# Tuning an antibody Fv against a NigD-like protein

The antibody covered a surface where strands bearing aromatic side chains met loops containing glycine, cysteine and glutamate. Its target was a NigD-like C-terminal beta sandwich domain-containing protein from Sunxiuqinia. Every structure, gain, loss and neutral result here was estimated by computation, not measured.

Target sequence: MNKFSLILLLAFIWACTEKQEVPDLKIKTTGVSDYVDLNFSNADSLMNDPVKINTVKVEGDLLIVNLSYGGGCKVHTIDLARVHPWCGTPPLPPPSFEIRHNANNDFCEAWFTETLQFDISRLRESGESPVTFTFSATGYGDEHFQKELSYEFE

Starting Fv, numbered sequentially along each chain: VH: QVQLVQSGAEVVKPGASVKVSCKASGYTDDGYYIHWVRQAPGQGLEWIGSIFSLSGKANYAQKFQGRATLTVDTSISTAYMELSRLRSDDTAVYYCTRPGGGDDINMGVWGKGTTVTVSS VL: DIVMTQTPLSLSVTPGQPASISCKSSQSLYAYKGGYLLSWYLQKPGQSPQSLIYKASNRASGVPDRFSGSGSGTDFTLKISRVEAEDVGVYYCGQSLEKPYTFGSGTKVEIK

Each variant was built on and compared with the template, the best design up to that point.

## Around target E109

The first variant carried heavy-chain Y33K/N59Q. Y33 had rested against target E109, which N59 only grazed. Predicted binding was far weaker, and no reliable pose emerged. Lysine can pair with glutamate, but it may have been a poor substitute for the ring's flat surface, although neither change was tested alone.

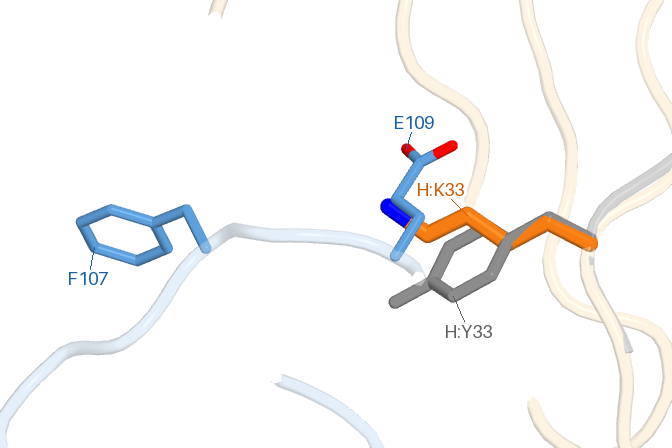
Heavy-chain Y33K, overlaid on the earlier pose near target F107 and E109, with the old side chain gray, the new one orange and target residues blue. Only one of the repeated predictions is pictured each time, with dashes for its possible hydrogen bonds; a bond that most other predictions lack is treated as absent in the text.

In light-chain L97Q/Y101V, the leucine had brushed target C73 and C108, while the tyrosine had packed against and hydrogen-bonded to target E109. This pair came out far behind in the prediction and could not be placed with confidence. Valine lacks tyrosine's reach and hydroxyl, a plausible part of the loss.

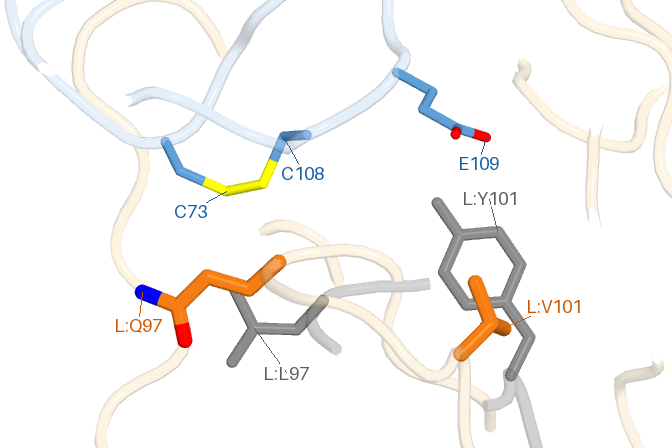
Light-chain L97Q/Y101V with target C73, C108 and E109.

Heavy-chain S50H/D103E replaced a serine hydrogen-bonded to target E109 and an aspartate at the edge of target W111. Predicted binding was essentially unchanged, and the starting design remained the template. H50 only skimmed E109, E103 found no lasting partner, and light-chain K99 lost its packing and salt bridge with E109. Some contacts to this glutamate therefore appeared dispensable.

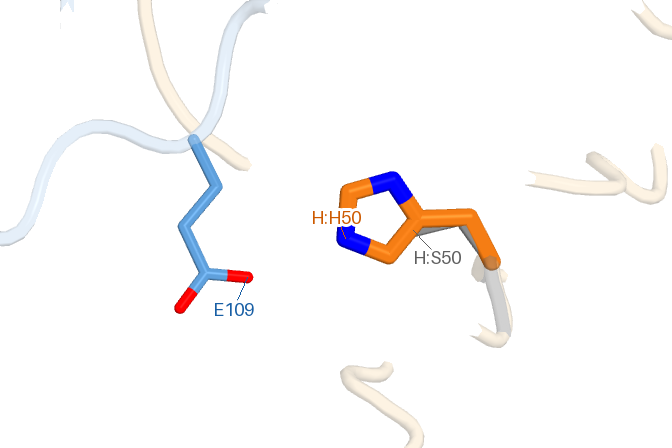
Heavy-chain S50H beside target E109, with the old binder overlaid on the new pose.

## CDR-L1 near target G72 and F112

Light-chain G34L added a side chain where glycine had made no consistent contact. The variant was predicted to bind better and became the template. L34 settled against target G72, A110 and F112, and heavy-chain I105 gained packing on A110, though light-chain A31 loosened from target C73. Leucine probably helped by covering an unused nonpolar patch.

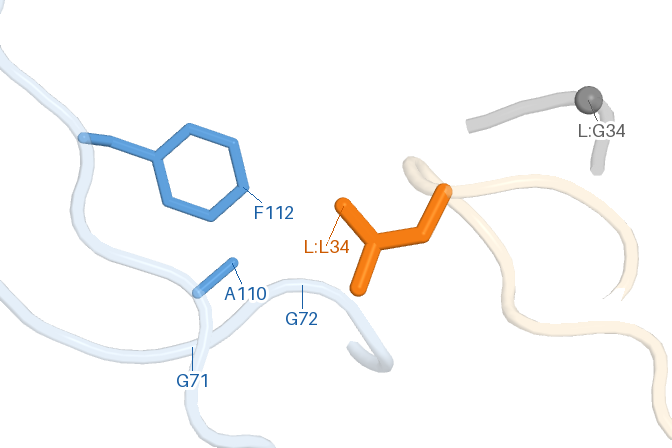
Light-chain G34L with target G71, G72, A110 and F112, the old binder overlaid on the new pose.

Next door, light-chain K33D altered a lysine that lay against target G72 and F112 and shared a backbone hydrogen bond with G72. The change was predicted to diminish binding sharply. D33 held no stable contact and the pose shifted, costing heavy-chain L54 its packing on target Y140 and light-chain Y32 its packing on target K74. Aspartate was probably too short, and target E114, the lysine's salt-bridge partner in the starting design, may have repelled it.

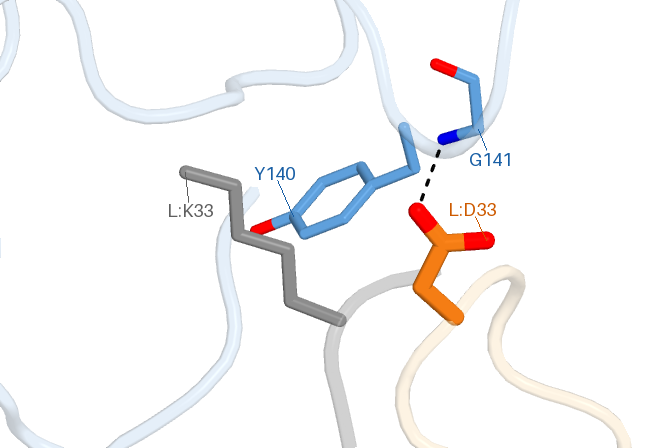
Light-chain K33D with target Y140 and G141, the old binder overlaid on the new pose.

## Across target E109, A110 and W111

Heavy-chain S50R/L54D changed a serine now only brushing target E109 and a leucine packed against target W111 and Y140. It underperformed badly in silico. R50 formed a salt bridge with E109 and a hydrogen bond to the target F107 backbone, but the pose moved. D54 made no lasting contact, and heavy-chain F52 and I105 lost their packing. The new polar bonds apparently could not repay the lost hydrophobic contact, though either change could have caused the shift.

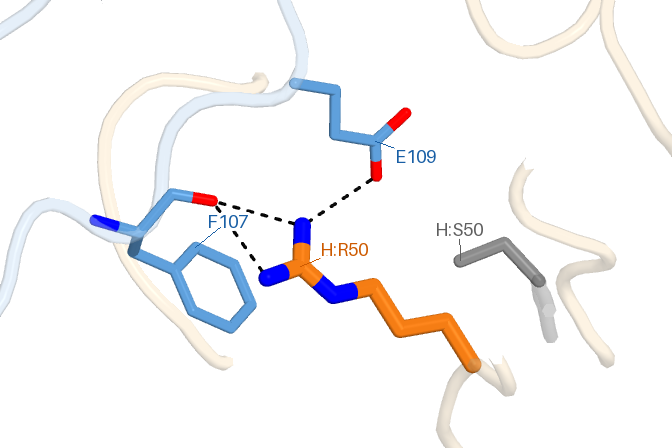
Heavy-chain S50R with target F107 and E109.

Heavy-chain I105L was paired with light-chain K99L. The isoleucine had leaned on target A110, and the lysine had formed a salt bridge with target E109. The pair was predicted to bind much worse, with no dependable pose. Lost charge or altered branching might have been responsible, but there were no contacts to tell them apart.

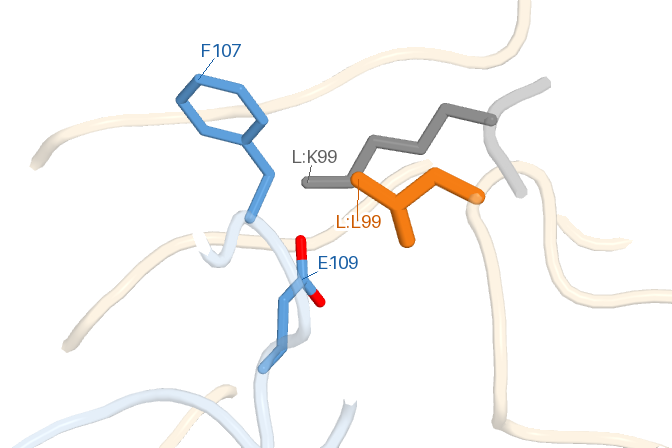
Light-chain K99L with target F107 and E109.

## CDR-L1 and the heavy-chain rim

Light-chain K33N/L34F replaced neighbours that both contacted target G72 and F112, with L34 also reaching target A110. Predicted binding was much weaker, and the antibody's placement became uncertain. Asparagine may have been too short or phenylalanine too bulky.

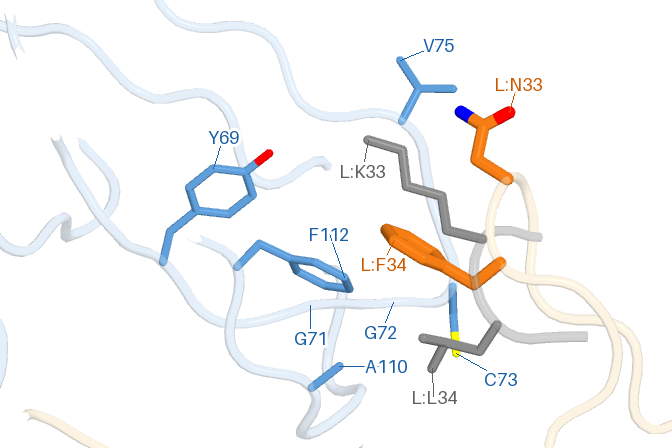
Light-chain K33N/L34F with target residues including Y69, G72, A110 and F112.

Another variant joined heavy-chain S55D to light-chain K33R. S55 had lightly touched target Y140 and G141, while K33 had engaged target G72 and F112. This combination came out ahead in the prediction, and both changes entered the template. D55 packed against Y140. R33 kept the lysine's contacts and added a hydrogen bond to target Y69 and a salt bridge with target E114. Arginine's broad charged tip plausibly suited these partners, although D55 may have shared the credit.

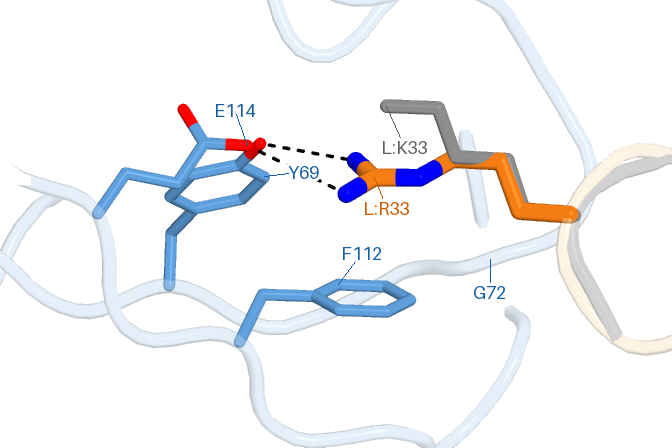
Light-chain K33R with target Y69, G72, F112 and E114.

Light-chain Y32G/R33D exchanged that arginine along with a tyrosine lying across target C73, K74 and V75. The variant fell far behind in the prediction. The antibody adopted a different pose, with both new residues grazing target W111 and D33 also brushing target K52. Removing the ring while reversing the charge probably left CDR-L1 unable to hold its site.

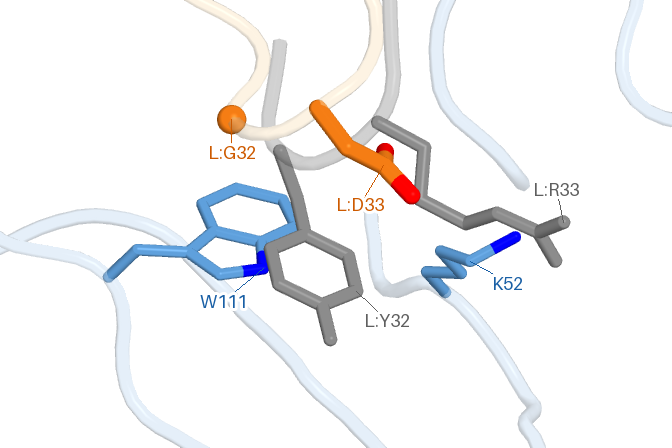
Light-chain Y32G/R33D with target K52 and W111, the old binder overlaid on the new pose.

Heavy-chain D29S came with light-chain A31G. D29 had lacked a regular partner, and A31 had only skimmed target G72 and C73. Together the changes were predicted to boost binding, and both were carried forward. S29 just reached target K52, G31 kept the alanine's faint contacts, and heavy-chain N106 gained a hydrogen bond to target E109. Contacts at the changed positions did not explain the gain; a subtle adjustment of the loops was one possibility.

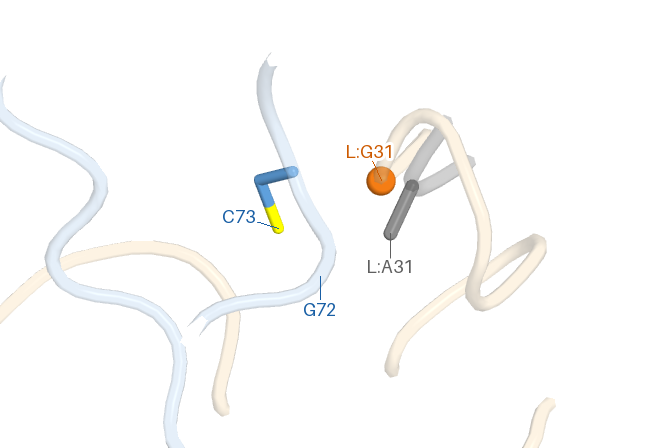
Light-chain A31G beside target G72 and C73.

## The aromatic patches under CDR-H2 and CDR-L1

In heavy-chain L54V/A58T, the leucine had covered target W111 and Y140, whereas the alanine had made no sustained contact. Predicted binding was far weaker. V54 merely brushed Y140 and T58 stayed unengaged, although the light chain gained contacts with target G72 and C73. Valine, like aspartate earlier, lost the aromatic packing, suggesting that position 54 needed length as well as nonpolar character.

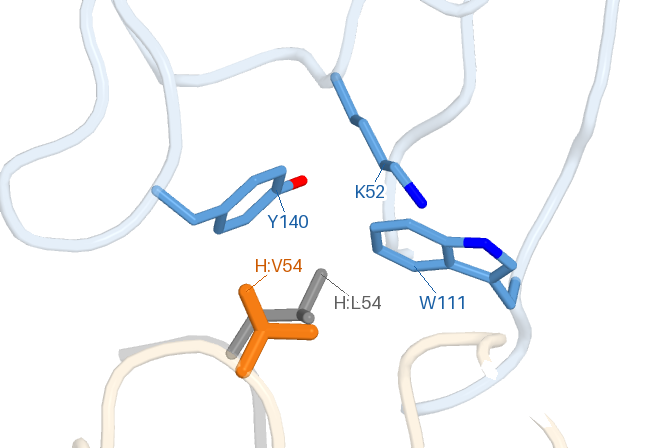
Heavy-chain L54V with target K52, W111 and Y140.

Light-chain L34F/L37Y put rings in place of L34, then resting on target G72 and A110, and L37, which grazed target C73 and C108. It underperformed by a wide margin in silico. F34 met target A110 and F112, while Y37 packed against C73 and hydrogen-bonded to the G72 backbone. Among other rearrangements, hydrogen bonds from light-chain R33 to target Y69 and heavy-chain N106 to target E109 disappeared. The extra bulk may have disturbed the wider fit, though L34F was never tested alone.

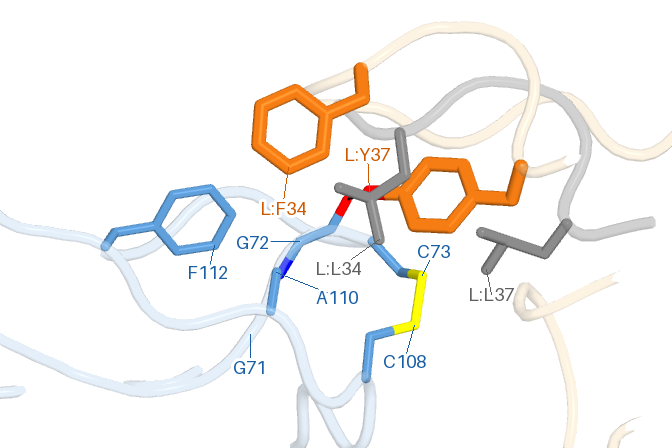
Light-chain L34F/L37Y with target residues including G72, C73, A110 and F112.

Heavy-chain F52T swapped a ring lying against target W111 and Y140 for a small polar side chain. This single change was predicted to diminish binding greatly. T52 kept no stable contact, and light-chain Y101 lost its packing on target E109. Threonine was probably too small to cover the aromatic patch.

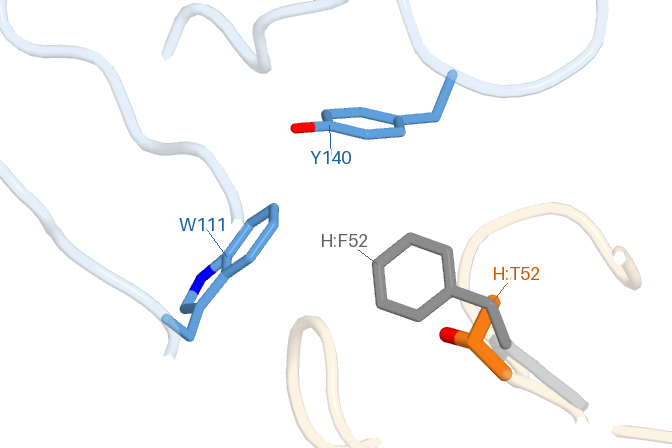
Heavy-chain F52T with target W111 and Y140.

Light-chain R33I replaced the arginine that engaged target Y69, G72, F112 and E114. The variant was predicted to bind worse. I33 retained the packing and backbone hydrogen bond at G72 but lost the other partners, while light-chain L34 picked up F112. The penalty was milder than with aspartate, perhaps because isoleucine kept the loop seated and brought no negative charge toward E114.

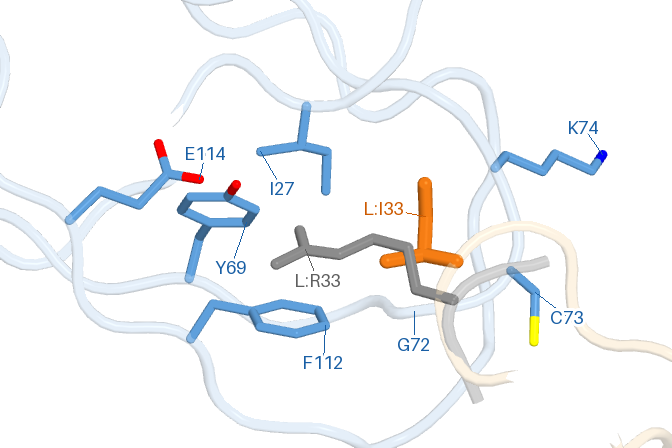
Light-chain R33I with target residues including Y69, G72, F112 and E114.

## The whole interface

The best design combined heavy-chain D29S/S55D with light-chain A31G/K33R/G34L. Its predicted binding was far stronger than that of the starting Fv, and its interface was modelled with confidence.

Its sequence: VH: QVQLVQSGAEVVKPGASVKVSCKASGYTSDGYYIHWVRQAPGQGLEWIGSIFSLDGKANYAQKFQGRATLTVDTSISTAYMELSRLRSDDTAVYYCTRPGGGDDINMGVWGKGTTVTVSS VL: DIVMTQTPLSLSVTPGQPASISCKSSQSLYGYRLGYLLSWYLQKPGQSPQSLIYKASNRASGVPDRFSGSGSGTDFTLKISRVEAEDVGVYYCGQSLEKPYTFGSGTKVEIK

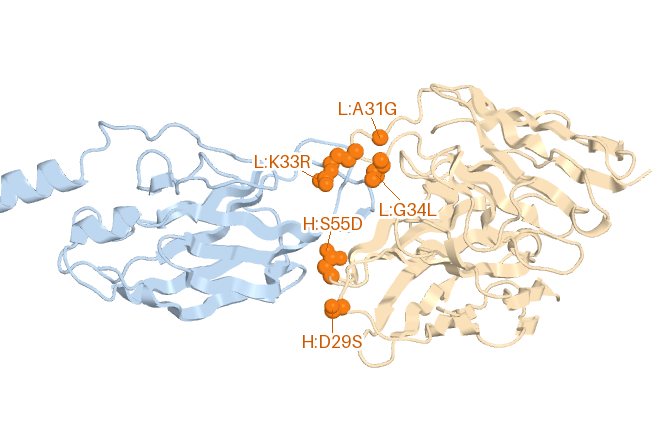
The final complex, with the target pale blue, the binder pale orange and side chains that differ from the start as orange spheres.

The predictions favored substantial hydrophobic side chains over target W111 and Y140: an aromatic ring at heavy-chain 52 and leucine's reach at 54, with D55 accepted alongside. Around target E109, they favored retaining heavy-chain Y33 and light-chain Y101, within a polar group that included heavy-chain H35 and N106 and light-chain K99, though that evidence came from paired changes.

On the light chain, they favored tyrosine at 32, a long, positively charged side chain at 33 facing target Y69 and E114, and leucine at 34 over target G72 and A110. They argued against aspartate at light-chain 33, adding rings at light-chain 34 and 37 together, and shrinking heavy-chain 52 or 54, even when new contacts appeared elsewhere.